The surface covered by this 69-residue minibinder lay on the REP element-mobilizing transposase RayT from Oscillospiraceae. It took in a helical stretch near the target's N-terminus, a set of strands bearing charged residues and tyrosines, and an aromatic-rich helix toward the C-terminus. All structures and outcomes here were computed rather than measured, with each effect judged by comparing predicted interfaces.

Target sequence: MDNGKIEAPFRKQLRLKGYNYSQAGYYFVTICTLHRREILGHAVGGDAHIAPSVLLSEIGAITEKYIKNIDSKYENVYVDKYAIMPNHIHMIIELKDGAMWASPPTNTIIPKIIRTLKTLVTKEAGTSIFQKSYYDHIIRDEADYFTKWNYIDTNPAKWADDEYCEAVPHPMK

Starting binder sequence: MILVIIDESNSGSNSRREIKVVPDEKEFLEFAEKKYKEIVKKGLKRLSVFGFDLDNPDKVLYFLKFRLK

Co-folded model of the target and the binder:
């Protein structure tokens, strides 16, 4: 689609999409490294010249590659937003209608996606990287989506104060 | 008054955040359209546009999300 289709049909599509946008299921997911070891990278920046970010390690880069592959690997599954922190990963995953499982509504492809991601990283890194469990939260509305989105977006800037920066026994819900 | 927060990115990371206030829905949609055209021109893949009631910012009035191929 070229810029030529953006004008009149864009305004109609924009309004229709805006009012019907929440037809998908959205999930906030957190994956932690074994013992919260900071093996995915380290925080950089946060001064006047460089925006806060995480400089990925080799294992972090492998992990990012497989996260980026999720959109193409699974039909009707998209990673809307993610952050790879030194010892954990946050993602917002969108499941469109075709990716939902049968009843009850909480049954999804999410566990398969996360298990596969961990397995692919383990195989390429040559060692187990992640805790077996993960945290997930069903995003219920637009305000909840923005809260999780904003949390991910600001995570590199707030790494020093992050609950995962030091050993924390309970994952965020 | 509508508080607008823009997120534009390529793959859901390294996003660029922009904040603006506009007076009404018409201006909000025009600003969102402008941003959509900009990300197409820049070759970015993702755009999210949030609109909040400035007097009650816990209330999301608009949430627009676009993915480009």
């Amino acid at each position: 689609m070229d810029n030529g289709k953006i004008e009149a049909p864009f305004r109609k599509q924009l309004r229709l999409k805006g009012y019907n946008y929440s037809q998908a299921g959205y999930y906030f997911v957190t994956i932690c490294t074994l013992h919260r070891r900071e093996i995915l990278g380290h925080a950089v920046g946060g001064d006047a010249h460089i925006a806060p970010s995480v400089l990925l390690s080799e294992i972090g880069a492998i992990t990012e590659k497989y996260i980026k592959n999720i959109d193409s690997k699974y039909e009707n599954v998209y990673v809307d937003k993610y952050a790879i922190m030194p010892n954990h990963i946050h993602m917002i995953i969108e499941l469109k209608d075709g990716a939902m499982w049968a009843s009850p509504p909480t049954n999804t492809i999410i566990p398969k996606i996360i298990r596969t991601l961990k397995t692919l990283v383990t195989k390429e890194a040559g060692t187990s990287i992640f805790q077996k469990s993960y945290y997930d939260h069903i995003i219920r509305d637009e305000a909840d989506y923005f809260t999780k989105w904003n949390y991910i977006d600001t995570n590199p800037a707030k790494w020093a104060d992050d609950e995962y920066c030091e050993a924390v026994p309970h994952p965020m819900k | 008054m509508i508080l607008v927060i823009i997120d534009e990115s390529n793959s859901g990371s390294n996003s660029r955040r922009e904040i603006k206030v506009v007076p009404d829905e018409k201006e909000f949609l025009e600003f969102a359209e402008k941003k959509y055209k900009e990300i197409v021109k820049k070759g970015l893949k993702r755009l999210s546009v949030f609109g909040f009631d400035l007097d009650n910012p816990d209330k999301v009035l608009y949430f627009l999300k676009f993915r480009l191929k």

In the starting model, the binder's sheet set I5, F50, F52 and F63 against the aromatic patch formed by target Y145, F146 and W149. Binder K65 and R67 formed salt bridges with target D80 and E94, while binder R46 paired with target D71. The binder's first helix rested against target F10 and L14. A script chose the replacements, and each round was compared with the parent sequence, meaning the best design up to that point.

Round 1 assessed K65W; the binder was predicted to underperform the parent sequence by a wide margin. On the binder's fourth strand, K65 had lain against target Y26 and paired with D80 and E94. The tryptophan variant could not be placed reliably on the target. A bulky, neutral ring probably suited this acidic site much less well than a flexible chain ending in a positive charge.

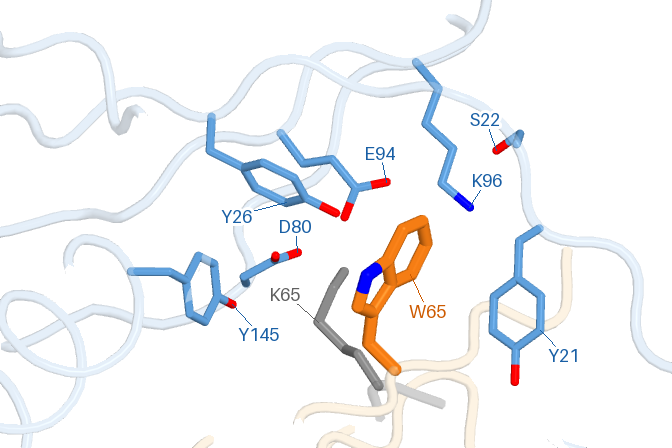
K65W is shown with the old side chain in gray, the new one in orange and target residues, including Y26, D80 and E94, in blue. In every panel, a dashed line is a polar contact in that particular model; a bond that most other predictions lack is treated as absent in the text.

In round 2, L29R+E33D appeared inconsequential for predicted binding and was not kept. In the binder's first helix, L29 had touched target L14 and E33 had touched target F10, whereas neither the charged arginine nor the shorter aspartate held a lasting contact. The binder shifted, losing further contacts with target F10, L14 and Y21 while its F63 reached target P9. This suggested that the exact fit against the target's N-terminal region mattered little.

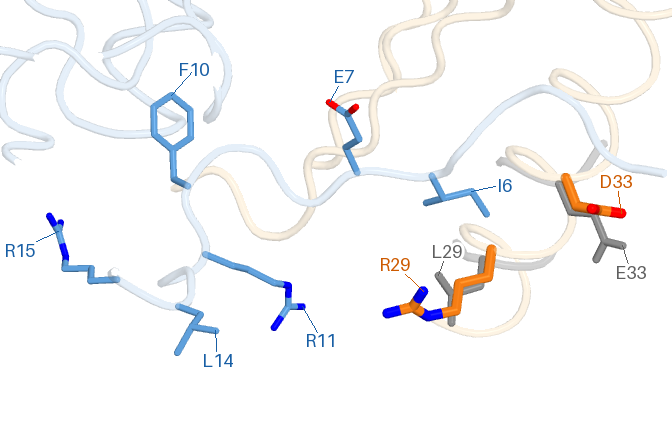
L29R+E33D is shown near target F10, R11, L14 and R15.

The Y36L variant of round 3 showed essentially unchanged binding in the model, so the parent sequence stayed. The tyrosine, also in the first helix, had leaned on target F10, and the smaller leucine met target Y19 instead. The binder moved again, giving up some contacts as its F63 found target F10, its F66 found target I6 and its K65 made a backbone hydrogen bond with target E7. Gains and losses may simply have balanced.

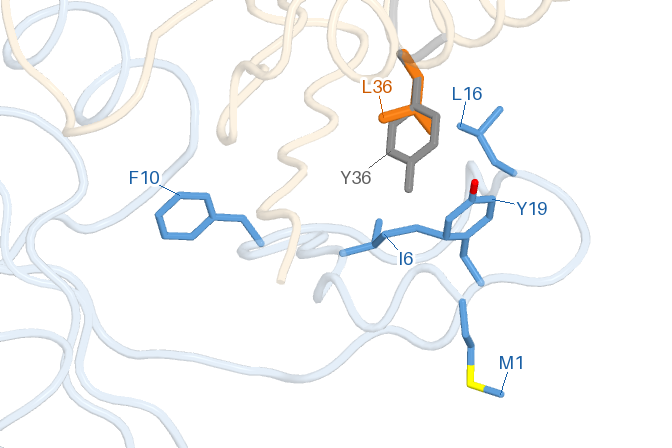
Y36L is shown with target residues including I6, F10 and Y19.

Round 4, K37R, amounted to a neutral change in the prediction and was not adopted. The lysine in the binder's first helix had no stable partner, and the arginine sat near the similarly positive target R11. Elsewhere, binder E25 gained a salt bridge with target K17 and binder F66 met target Q13, which may have offset any repulsion.

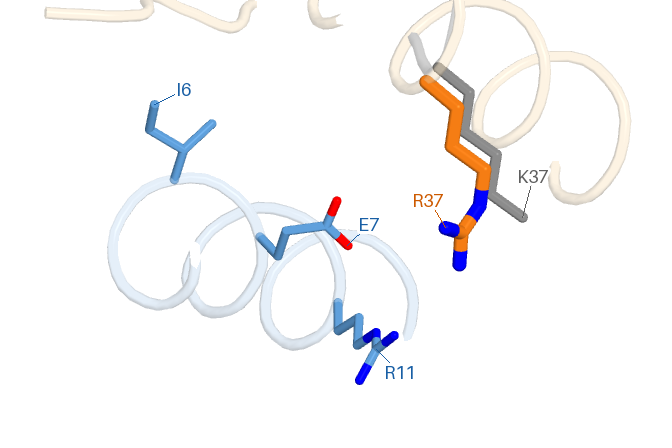
K37R is shown beside target I6, E7 and R11.

With F50K in round 5, the modelled complex seemed far more loosely bound. From the binder's third strand, F50 had nestled among target Y145, F146 and W149, and the lysine variant had no dependable binding arrangement. The likely cost was twofold: a well-matched aromatic ring was removed, and a charge was put where it would have to shed water against a largely nonpolar surface.

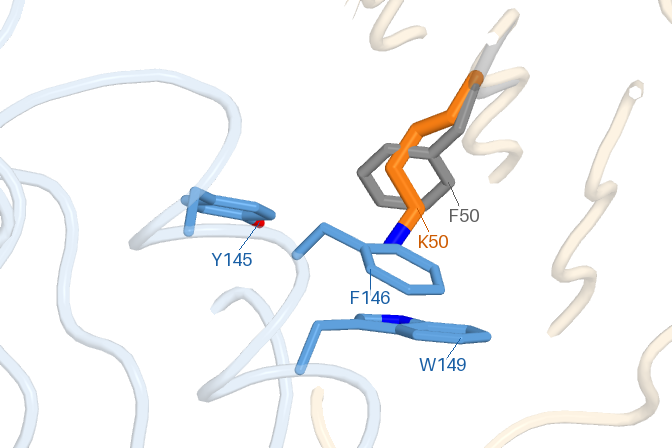
F50K is laid onto the earlier design's pose beside target Y145, F146 and W149.

Round 6 assessed R17L+K65V; the binder was predicted to underperform the parent sequence. R17, on the binder's second strand, had lain along target W149, hydrogen-bonded to N150 and paired with D153, while binder K65 had engaged target D80 and E94. Neither aliphatic replacement could form a salt bridge, and the variant's placement was uncertain. The result agreed with round 1 on the value of K65, although the two replacements could not be separated.

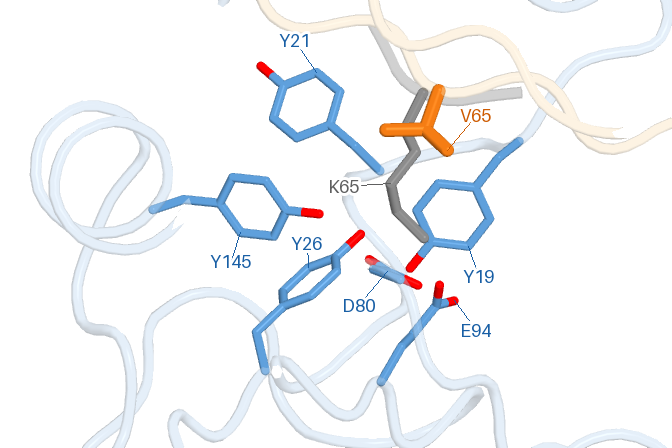
K65V is shown with target residues including Y26, D80, E94 and Y145.

In round 7, S48T appeared beneficial to predicted binding, and it entered the parent sequence. Neither serine nor threonine at this third-strand position made a persistent target contact. Elsewhere, binder A32 met target F10 and binder F66 met target Q13, while binder E33 came near the similarly charged target E7. Beta-branched threonine generally favors strands and may have steadied the sheet, but the contacts alone did not explain the gain.

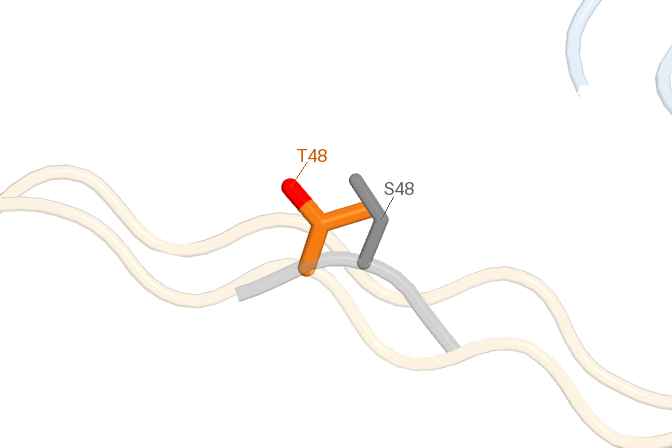
S48T is shown with no target residue close enough to be drawn.

The R17H+F63N variant of round 8 showed poorer computed binding. Histidine only grazed target D153, where arginine had made a salt bridge and also reached W149 and N150. On the fourth strand, asparagine kept the phenylalanine's contact with target Y145 but not that with E142. Binder K65 also lost its salt bridges to target D80 and E94. Either shorter side chain could have been responsible, directly or by disturbing that charge pairing.

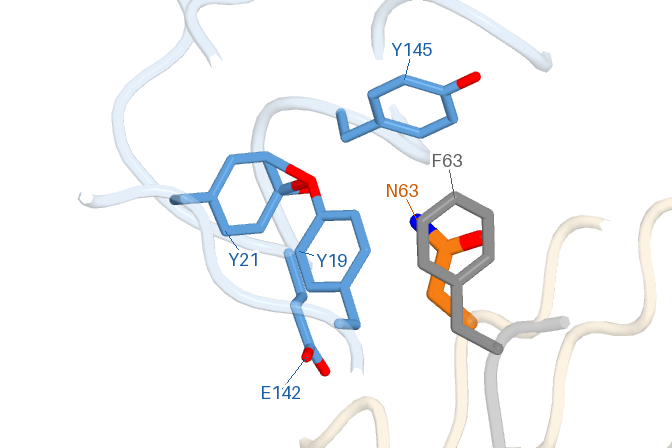
F63N is shown with target Y19, Y21, E142 and Y145.

Round 9, N14G+R16I+V40K, came out as a predicted setback. These binder positions lay in a loop, the second strand and the first helix, respectively, and none held on to the target before or after. The only contact lost was between binder Y36 and target I6, which explained little. A more flexible loop or altered helix packing was possible, but no single replacement could be blamed.

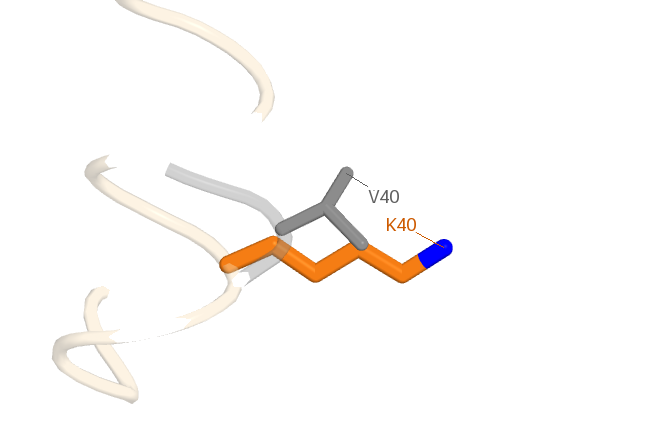
V40K is shown without target residues, as none lay near enough to draw.

With R16I+F52L+F63L in round 10, the modelled complex seemed about as tightly bound as before, and the set was not retained. Binder L52, on the third strand, still touched target F146, and L63 still touched target E142 and Y145, suggesting that leucine could stand in for either ring. Position 16 stayed out of contact. The binder shifted, however, and its D7 and S15 lost polar links to target K81, as did its R17 to target N150.

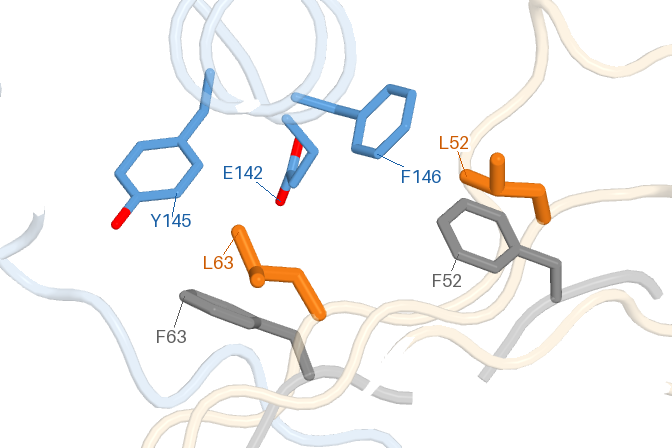
F52L+F63L is shown against target E142, Y145 and F146.

Round 11 assessed E8M+F52L+F63L; the binder was predicted to outperform the parent sequence, and all three replacements were carried forward. The leucines again preserved the phenylalanines' contacts, with L63 also reaching target Y21. Position 8, on the binder's first strand, had no steady partner as glutamate or methionine. Since this variant differed from that of round 10 at both positions 8 and 16, the gain could not be assigned to E8M alone.

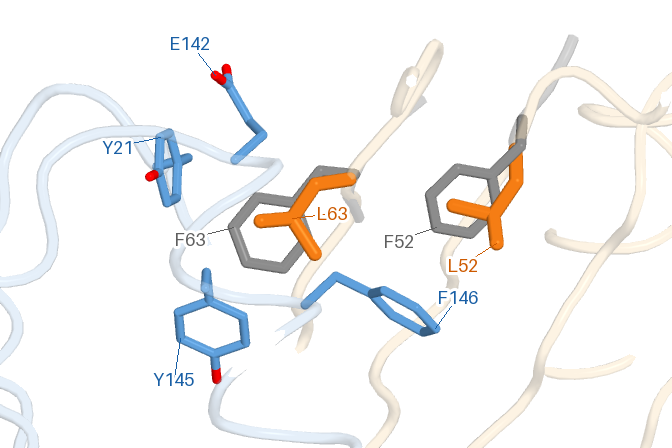
F52L+F63L is shown with target Y21, E142, Y145 and F146.

In round 12, R46H+F66L+R67K appeared severely detrimental to predicted binding. On the binder's third strand, R46 had paired with target D71 and hydrogen-bonded to the backbone of V79. On the fourth, R67 had rested on target Y78 and bridged D80 and E94, while F66 had no stable contact in this parent sequence. The variant could not be positioned with confidence. Losing the reach and hydrogen-bonding capacity of the arginines was a plausible cause, though F66L could also have contributed.

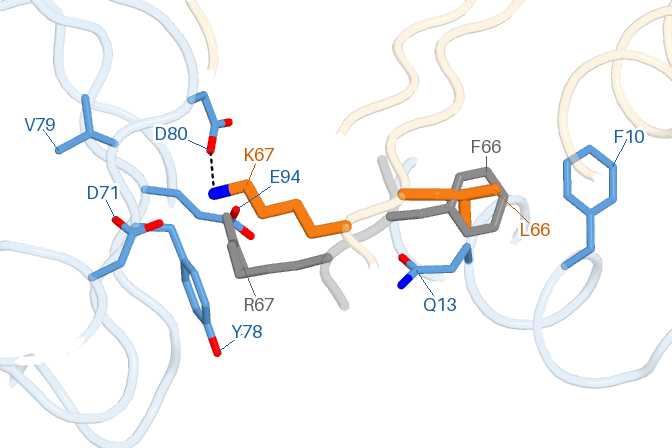
F66L+R67K is shown with target residues including F10, Y78, D80 and E94.

The R46A+F50H+K65L variant of round 13 showed far poorer computed binding. It removed the charges that had paired with target D71, D80 and E94, and swapped the phenylalanine facing target Y145, F146 and W149 for a smaller, more polar ring. No trustworthy arrangement emerged. The result fitted the earlier losses at binder positions 50 and 65, without revealing how much R46A added.

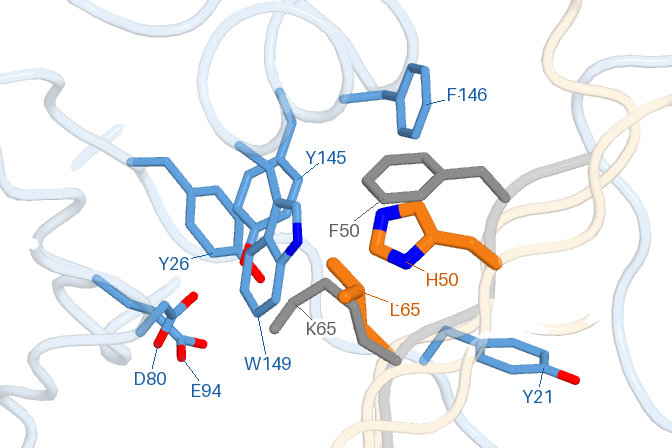
F50H+K65L is shown with target residues including D80, E94, Y145, F146 and W149.

Round 14, E25M+F66L, amounted to a large predicted setback. Neither E25 in the binder's first helix nor F66 on its fourth strand had a lasting target contact in the parent sequence, yet the variant had no well-defined placement. The contacts did not account for this. F66L had also been present in round 12, so the ring may have supported the binder's own structure, but that replacement was never tested alone.

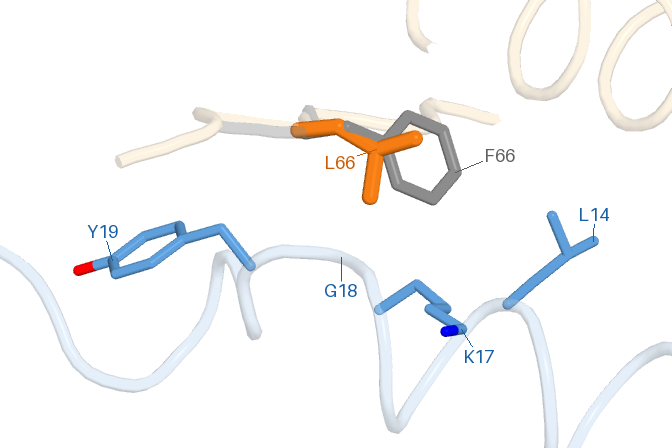
F66L is laid onto the earlier design's pose near target L14, K17, G18 and Y19.

With R16I+K34E in round 15, the modelled complex seemed more tightly bound, and both replacements were kept. Neither the second-strand nor the first-helix position engaged the target before or after. Binder R17 gained contact with target W149 as binder I5 lost it, and binder K65 no longer lay against target Y26. Binder D7 lost its salt bridge to target K81, and like charges drew together, binder D7 near target D153 and binder R17 near target K81. These mixed changes offered no clear explanation. R16I had already appeared in a poorer and a neutral variant, so the benefit may have depended on K34E or on the surrounding sequence.

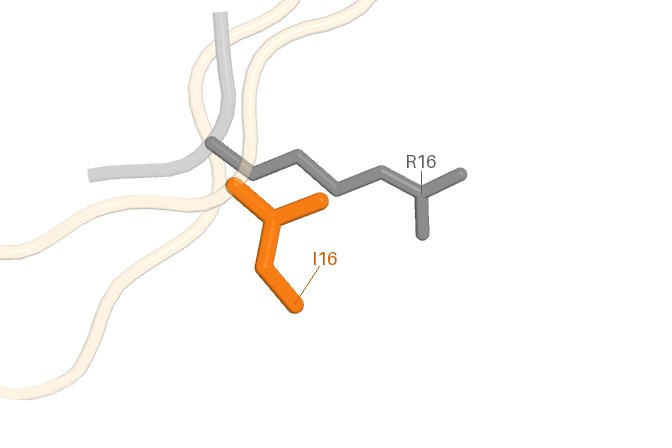
R16I is shown with no target residue within drawing distance.

The best design overall carried E8M+R16I+K34E+S48T+F52L+F63L. It had a confidently modelled interface and was predicted to bind far better than the starting design.

Final binder sequence: MILVIIDMSNSGSNSIREIKVVPDEKEFLEFAEEKYKEIVKKGLKRLTVFGLDLDNPDKVLYLLKFRLK

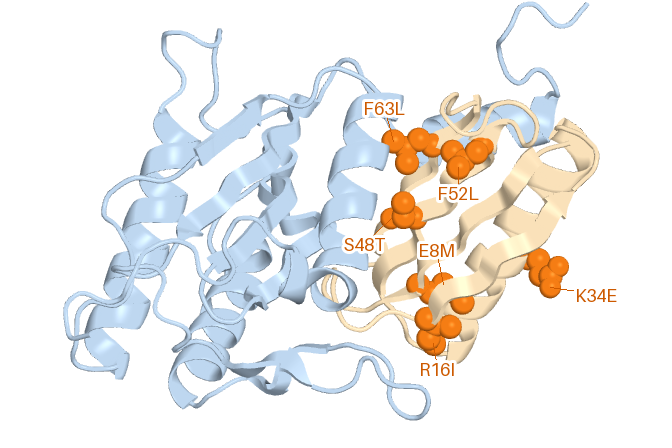
The whole final complex is shown with the target in pale blue, the binder in pale orange and the side chains that differ from the start as orange spheres.

Taken together, the predictions favored a binder sheet that offered nonpolar side chains to the target's aromatic helix and long, positive ones to its acidic residues. The clearest cases were phenylalanine at binder position 50, against target Y145, F146 and W149, and lysine at 65, against target D80 and E94. Arginines at binder positions 17, 46 and 67, facing target D153, D71 and the D80 and E94 pair, also seemed worth keeping, as did binder F66, although these were only changed in combinations. Leucine sufficed at binder positions 52 and 63, threonine was preferred to serine at 48, and the contacts around target F10 and L14 tolerated rearrangement. Every improved variant included a replacement with no steady target contact, which made such positions worth exploring. The predictions argued against putting a charge into the aromatic patch at position 50, and against trading the binder's salt-bridging lysine and arginines for neutral or shorter side chains.